# Nanobody variants against a DUF433 domain-containing protein

The target was a DUF433 domain-containing protein: MKEAQLLQRIVVDPKVMAGKPVIRGTRLPVEYILKLLAHGATVEEILQEYSGLTHEDIQACLLFATRVLEKTDFMPLIASEE

The starting nanobody, numbered sequentially along its chain, was: EVQLVESGGGVVQPGGSLRLSCAASGFSLKLNDLYWYRQAAGIERELIAAISVSGSTHYVDSVKGRFTISRDNSENTMYLQMNSLRAEDTGLYYCATLRPGVYSGPRVYWGQGTLVTVSS

Predicted structure:
């Protein structure tokens, strides 16, 4: 699947969730989906919990996070760099 | 429909133990951060214990070492084991979860509460 088509599923709008990236047509933040995955939720469990979502929506969350990391230098919270 | 129903409250003597249950329906406990709150008469509802999606637990100092939060994902039920109960533990105990709404954003969902009375 082409990455550009997947990224169209993520919207950043100042009027929605204070500008947090969300899945298009929803108020579900990308960061929330990533939190669930990071703590061991399966894609199937997430889709069962939020039945309006598709597998592609979950893939789009992951891709969006990847693109953010590629374009942003990481700064540690402890104010030191290695 | 998201629902939380507490049970297991009752009257117990100081030093006693009680186990509260919070049965959830309409959502999966596994995917949500979960909380126990309590409310004594004339006081604002206070957070006392939490269990995160990761399984990490947190307690306020006043219950640490005496209360244990846990969950059974297969039964979609959260528990609060309360040991060494004191008079100041008397109150109405609520379970709660903070969930995103697909169209509404985050909301806190509350149970109706179960009364715990610690009296001699």
């Amino acid at each position: 699947m082409k990455e550009a088509q997947l990224l169209q599923r993520i919207v950043v709008d100042p009027k929605v969730m204070a500008g947090k990236p969300v899945i298009r047509g929803t108020r579900l933040p990308v960061e929330y989906i990533l939190k669930l995955l990071a703590h061991g939720a399966t894609v199937e469990e997430i889709l069962q919990e939020y039945s309006g979502l598709t597998h592609e929506d979950i893939q789009a969350c992951l891709l969006f996070a990847t693109r953010v990391l590629e374009k942003t230098d990481f700064m540690p919270l402890i104010a030191s760099e290695e | 429909e998201v629902q939380l129903v507490e049970s297991g409250g009752g009257v117990v003597q100081p030093g006693g133990s009680l186990r509260l249950s919070c049965a959830a329906s309409g959502f999966s406990l596994k995917l949500n951060d979960l909380y126990w709150y309590r409310q004594a008469a004339g006081i604002e509802r206070e957070l006392i214990a939490a269990i995160s999606v990761s399984g990490s637990t947190h307690y306020v100092d006043s219950v640490k070492g005496r209360f244990t939060i846990s969950r059974d994902n297969s039964e979609n039920t959260m528990y609060l084991q309360m040991n060494s109960l004191r008079a100041e533990d008397t109150g109405l105990y609520y379970c709660a979860t903070l969930r995103p709404g697909v169209y509404s954003g985050p909301r806190v969902y509350w149970g109706q509460g179960t009364l715990v009375t610690v009296s001699s």

All structures here were computed, and each change in binding reflects how a prediction model scored the variant's interface, not a measurement.

## Charged contacts and the CDR1 and CDR2 loops

The first trial made the substitution K30H in CDR1, where the binder's lysine lay against the target's helical E45 and formed a salt bridge with it. Predicted binding was essentially unchanged, and the starting design remained the parent, the best design so far and the base for the next trial. H30 only grazed target E45, while binder S28 gained a hydrogen bond to target E49. Either the salt bridge contributed little or the new bond made up for it.

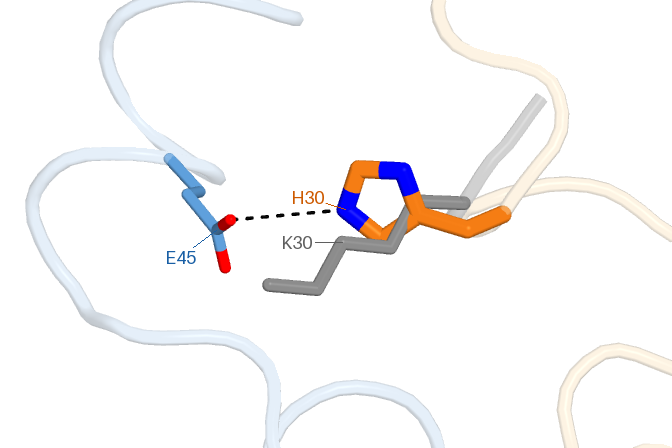
K30H beside target E45, with the old side chain in gray, the new one in orange and the target's residues in blue. Here and below, any dashes link polar atoms that lie close in one sampled model; the text counts only contacts that most of the models share.

Next came G105E in CDR3, at a glycine that made only glancing contact with target M17 and R27. The predicted effect was neutral, so the glycine stayed. The glutamate formed a salt bridge with target R27, and nearby, binder V102 picked up target L28 while binder P100 lost its packing against target Y50. The benefit of pairing the charges may have been spent on adjusting the loop around a new side chain.

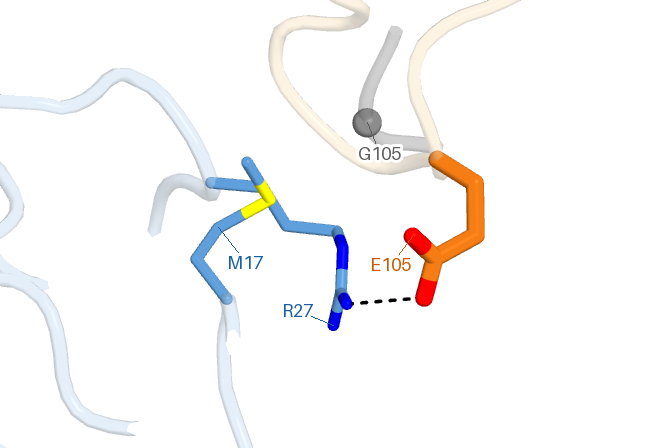
G105E, shown with target M17 and R27.

The third trial combined K30L, at the lysine paired with target E45, and S54F, at a CDR2 serine resting against target H39. This variant was expected to be a weaker binder and was set aside. It could not be placed reliably on the target, leaving no new contacts to read. Leucine cannot form a salt bridge, and phenylalanine needs far more room than serine, but the trial did not separate these possible costs.

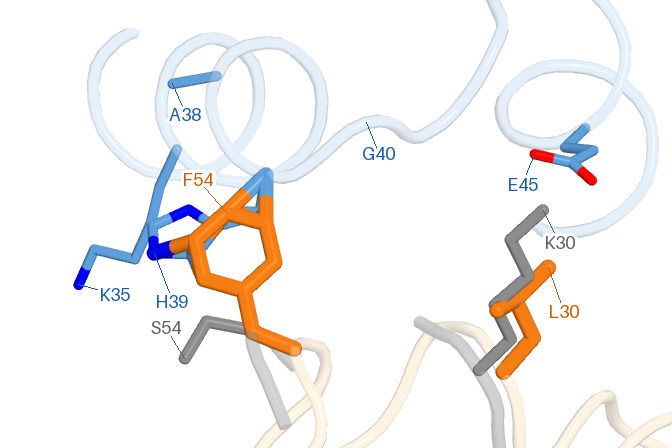
S54F and K30L, with target K35, A38, H39, G40 and E45.

S54Y was then tried with R99M, changing the same serine beside target H39 and the CDR3 arginine that formed a salt bridge with target E49. Predicted affinity fell, and neither substitution was kept. The modelled complex was too uncertain to show why. Methionine is long like arginine but offers a carboxylate no countercharge, and an aromatic ring at binder position 54 may have crowded the target's helix.

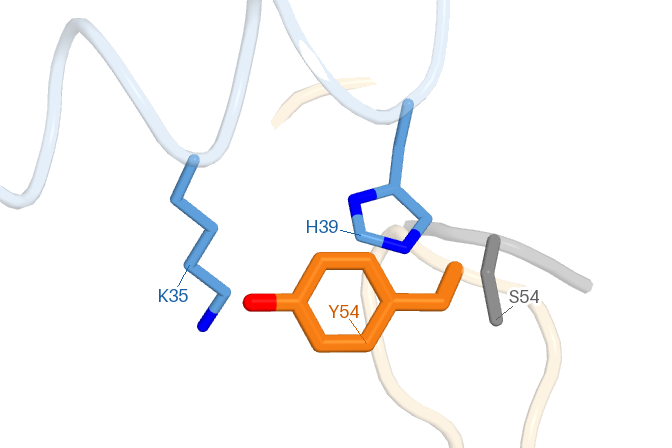
S54Y, shown with target K35 and H39.

Another pair was L31K and G101I. Binder L31 lay against target E49 and made a backbone hydrogen bond to target Y32, whereas binder G101 scarcely reached target R27. The pair was inferior by the score, leaving the parent as it was. No dependable binding geometry emerged. A charged lysine might suit leucine's packing site poorly, or a branched isoleucine might restrict a turn that glycine allowed, though both ideas are conjecture.

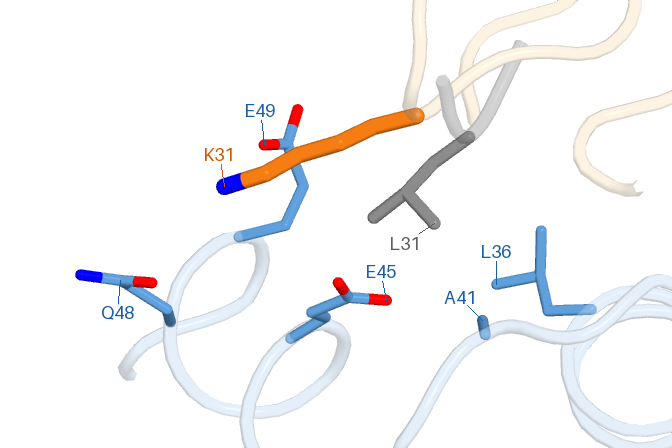
L31K among target L36, A41, E45, Q48 and E49.

## CDR3 and the patch around target L28 and Y50

V102D altered a CDR3 valine that sat against target T26 and Y50, its main chain hydrogen-bonded to that of target R27. The predicted effect was negative, and the valine was retained. Although the variant's position on the target was uncertain, the loss could be assigned to a single substitution. Aspartate is costly to strip of water, and a site that accommodated valine's methyl groups probably offered its charge little in return.

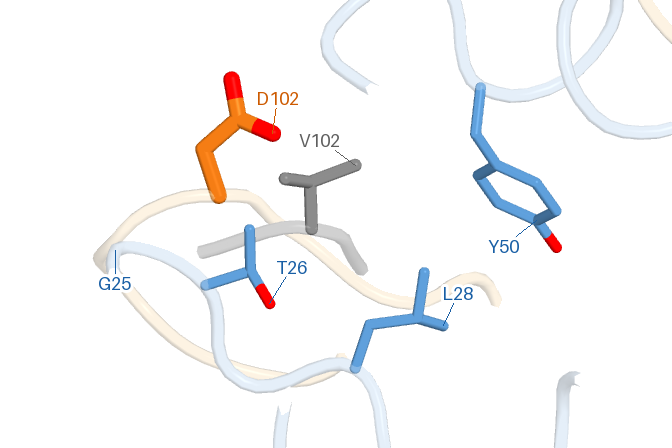
V102D, with target G25, T26, L28 and Y50.

V102L changed the same valine, between target T26 and Y50, to a side chain one carbon larger. Predicted binding was stronger, and this variant became the parent. L102 preserved the valine's contacts, including the main-chain bond to target R27, and extended to target L28, G52 and L53. Binder Y103 also settled against target T26, while binder P100 gave up its packing on target L28 and Y50 and gained a backbone hydrogen bond to the latter. Leucine's longer reach apparently filled a largely nonpolar patch that valine had covered only in part.

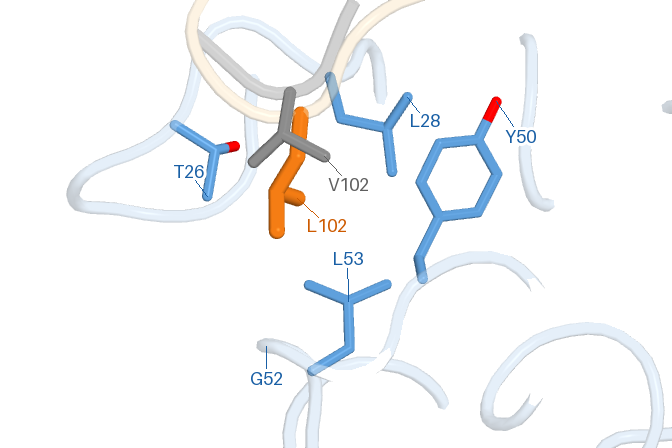
V102L among target T26, L28, Y50, G52 and L53.

On that background, P100T replaced the proline that leaned on target Y32 and made the backbone hydrogen bond to target Y50. Predicted affinity fell, so the proline stayed. T100 kept both interactions and even added packing against target L28, which means the contacts did not explain the result. One possibility is that threonine, which branches close to the main chain, favored a loop shape less suited to this surface.

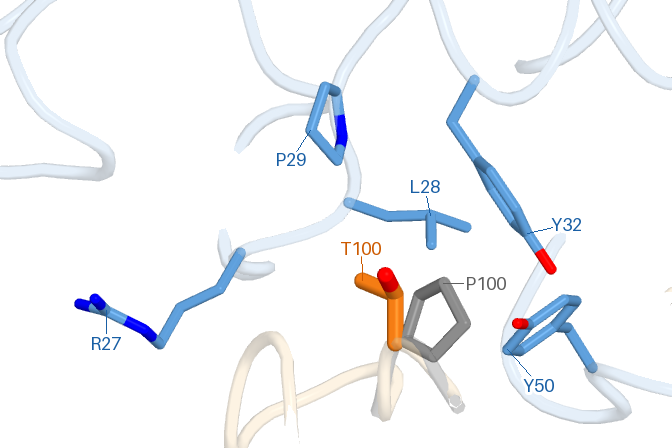
P100T, with target R27, L28, P29, Y32 and Y50.

G101W and L102I changed adjacent CDR3 residues. The glycine had brushed target R27 and L28, and the leucine had covered the patch formed by target T26, L28, Y50, G52 and L53. The variant was expected to be a much weaker binder and was dropped. Its placement was too doubtful for contacts to be assigned. Tryptophan may have been too large for the turn, or isoleucine, branched like valine, may have lacked leucine's fit; either or both could have been responsible.

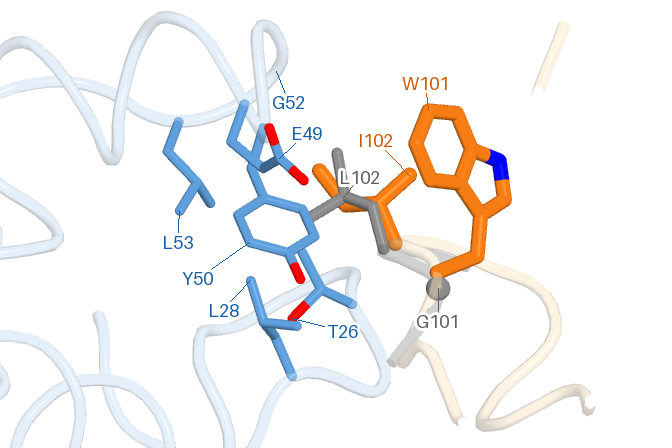
L102I and G101W, with target T26, L28, E49, Y50, G52 and L53.

## Around target Y32 and E49

L31N and R99H were made together. In the parent, binder L31 nestled against target L36 and E49 and made its backbone hydrogen bond to target Y32, while binder R99 supplied the salt bridge to target E49. Predicted affinity fell sharply, and both original residues were kept.

N31 held on to target L36 alone. H99 lay against target E49 and hydrogen-bonded to it and to target Y50, but the salt bridge was gone. So were the backbone hydrogen bond between binder S28 and target E49 and the packing of binder V53 on target L36. With contacts lost in all three binding loops, the pair seemed to have loosened a connected network, although neither substitution's share could be isolated.

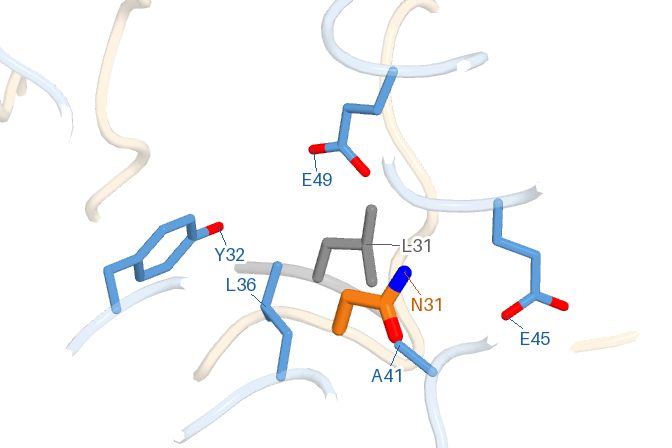
L31N among target Y32, L36, A41, E45 and E49.

The next trial joined S52L, at a CDR2 serine with no lasting contact with the target, and P100Q, at the proline touching target Y32 and bonded through the backbone to target Y50. This combination was superior by the score and was carried forward as the parent. L52 still did not engage the target consistently, and Q100 made the same contacts as the proline, so the interface offered no clear explanation. Either substitution might have helped by shaping its own loop. Proline was evidently dispensable at position 100, at least alongside L52.

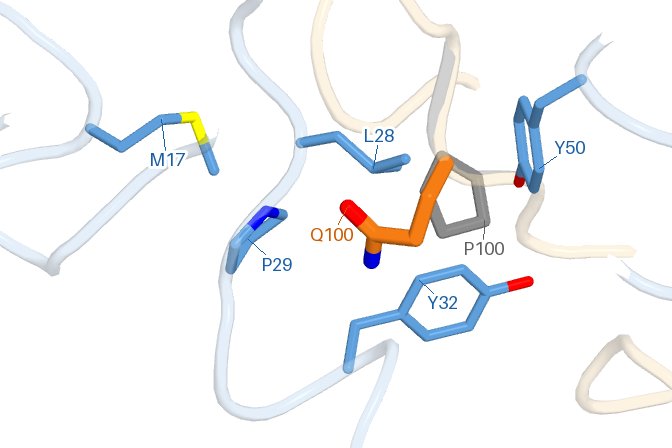
P100Q, with target M17, L28, P29, Y32 and Y50.

## The flanks of the interface

G105W put the largest side chain in place of the CDR3 glycine that skimmed target M17 and R27. The predicted effect was strongly negative, and the parent stood. W105 packed against target M17, but binder P106 lost its own contact with that methionine, and binder V53 came away from target L36. Binder Q100 gained packing on target L28 and P29 and a hydrogen bond to the main chain of target R27. The indole seemed to have displaced its neighbor and shifted the binder, at a cost that the added contacts did not repay.

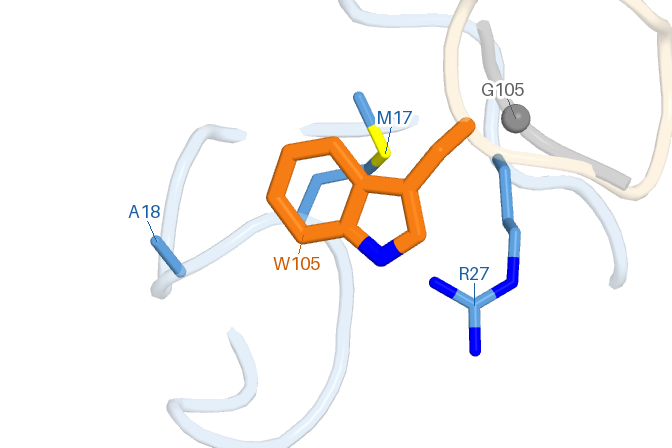
G105W, shown with target M17, A18 and R27.

K30R and S54T followed. In this parent, binder K30 packed and formed a salt bridge with target E45 and also hydrogen-bonded to the main chain of target G40, while binder S54 rested on target H39. Predicted affinity held about level, and the pair was not adopted. R30 retained both polar interactions but lost the packing, and T54 touched target K35 as well as H39. Each replacement preserved the basic chemistry of its site, which probably explains the small difference.

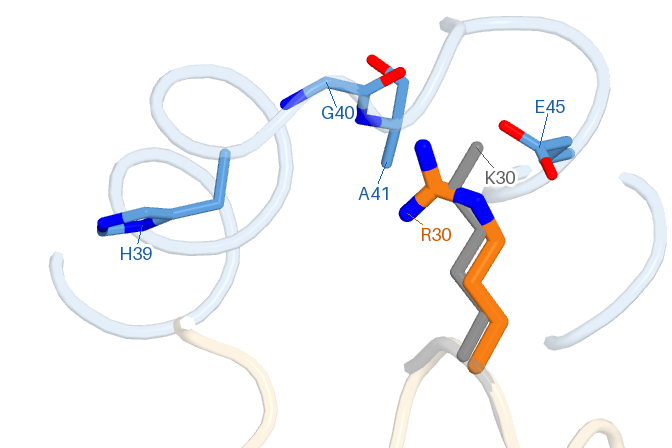
K30R, with target H39, G40, A41 and E45.

S28T added a methyl group to the CDR1 serine that made a backbone hydrogen bond to target E49. By the score, the variant was on a par with the parent, which was retained. T28 kept that bond and formed another to the same glutamate. An added hydrogen bond often just replaces one made to water, and that may have been the case here.

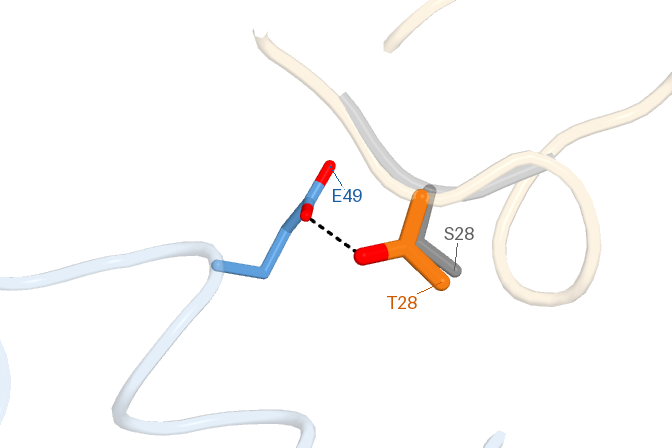
S28T beside target E49.

## CDR3 alongside target R27

G105D placed a short acidic side chain at the glycine lightly touching target M17 and R27. Predicted binding was weaker, and the substitution was discarded. D105 did form a salt bridge with target R27, and binder Q100 gained a hydrogen bond to that residue's main chain along with packing on target L28. As with the earlier glutamate, pairing the charges brought no net gain. Glycine's small size or backbone freedom may have been worth more than this bridge.

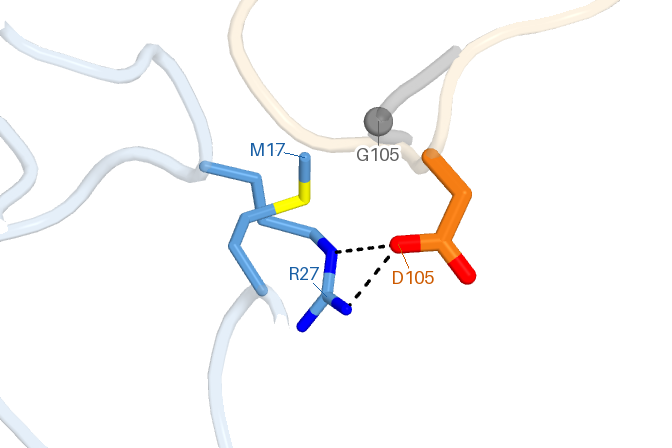
G105D, shown with target M17 and R27.

One residue earlier, S104D replaced a serine that only just reached target R27. There was no appreciable change in predicted binding, and the serine stayed. The aspartate remained at the fringe of the arginine without forming a salt bridge. Position 104 probably faced mostly solvent, where a charge would neither cost nor contribute much.

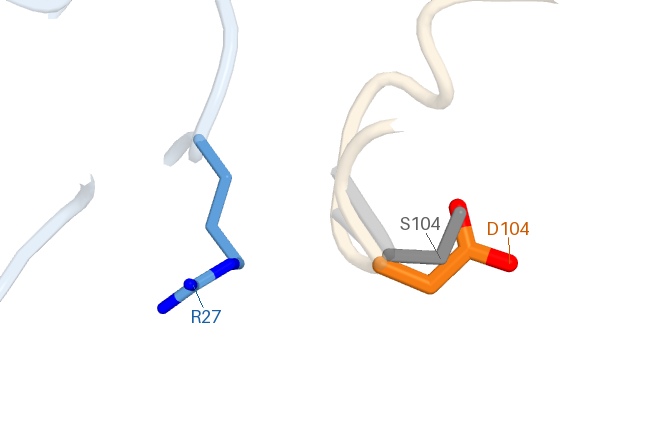
S104D beside target R27.

G105Q gave the glycine near target M17 and R27 a polar but uncharged side chain. The result was far inferior by the score, and the parent again kept its glycine. Q105 made only marginal contact with target R27. Taken together, the variants at this position suggested that any side chain carried a cost, which the acidic ones offset partly or wholly through their salt bridge. The glutamate was tested on an earlier parent, however, so that comparison is loose.

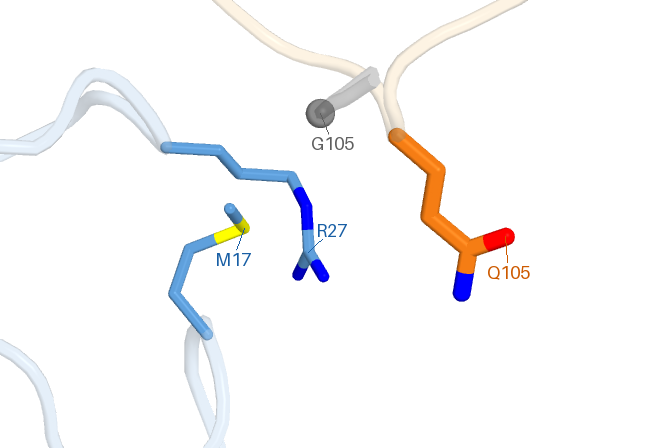
G105Q, shown with target M17 and R27.

G101E and V108K introduced opposite charges into CDR3. Binder G101 had lightly touched target R27 and L28, and binder V108 had no persistent contact with the target. Predicted affinity rose, and both substitutions were kept. E101 merely grazed target L28 and K108 made no steady contact, so direct interactions did not account for the gain. The charges might have influenced the loop's conformation or acted over a longer range, but neither was tested alone.

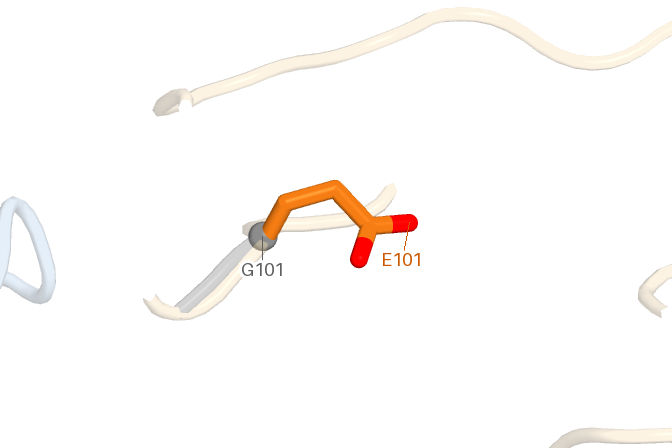
G101E, with no target residue near enough to be drawn.

## The whole interface

The best design overall carried S52L, P100Q, G101E, V102L and V108K. Its interface was modelled with confidence, and it was expected to be a much stronger binder than the starting design.

Its sequence was: EVQLVESGGGVVQPGGSLRLSCAASGFSLKLNDLYWYRQAAGIERELIAAILVSGSTHYVDSVKGRFTISRDNSENTMYLQMNSLRAEDTGLYYCATLRQELYSGPRKYWGQGTLVTVSS

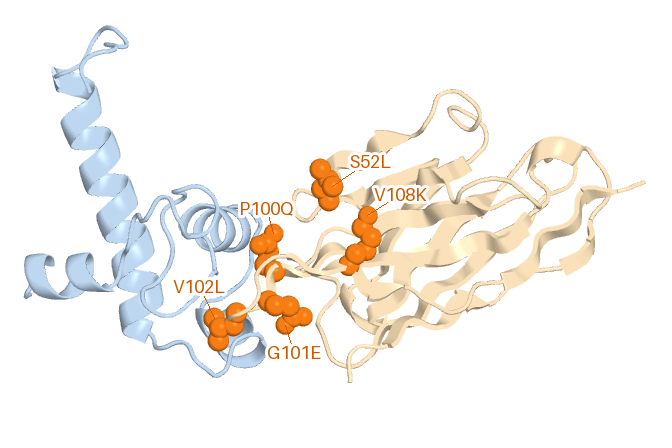
The whole final complex, with the target in pale blue, the binder in pale orange and the side chains that differ from the start as orange spheres.

The predictions favored, most clearly, leucine at binder position 102, filling the patch of target T26, L28, Y50, G52 and L53 while its main chain paired with that of target R27. Valine did less well there, and aspartate did worse than valine. Around it, binder Y103 covered target T26, binder P106 met target M17, and binder Q100 engaged target Y32 and Y50.

Along the target's helices, the favored arrangement was a nonpolar binder L31 against target L36 and E49, a positive binder R99 paired with that glutamate, and a backbone hydrogen bond to it at binder position 28. Every variant that changed position 31 or 99 had weaker predicted binding, though each carried two substitutions. Binder V53 added packing on target L36. The neighboring binder sites allowed some choice: serine or threonine at 28 and 54, and lysine, arginine or histidine at 30, opposite target E45.

The predictions also favored leaving glycine at binder position 105, where even a salt bridge to target R27 brought no advantage. L52 with Q100, and E101 with K108, were favored as pairs, for reasons the contacts did not reveal. The substitutions most clearly to avoid were aspartate at 102, threonine at 100, and tryptophan, glutamine or aspartate at 105. On the less certain evidence of paired substitutions, the predictions also discouraged aromatic rings at 54 and bulky nonpolar side chains at 101.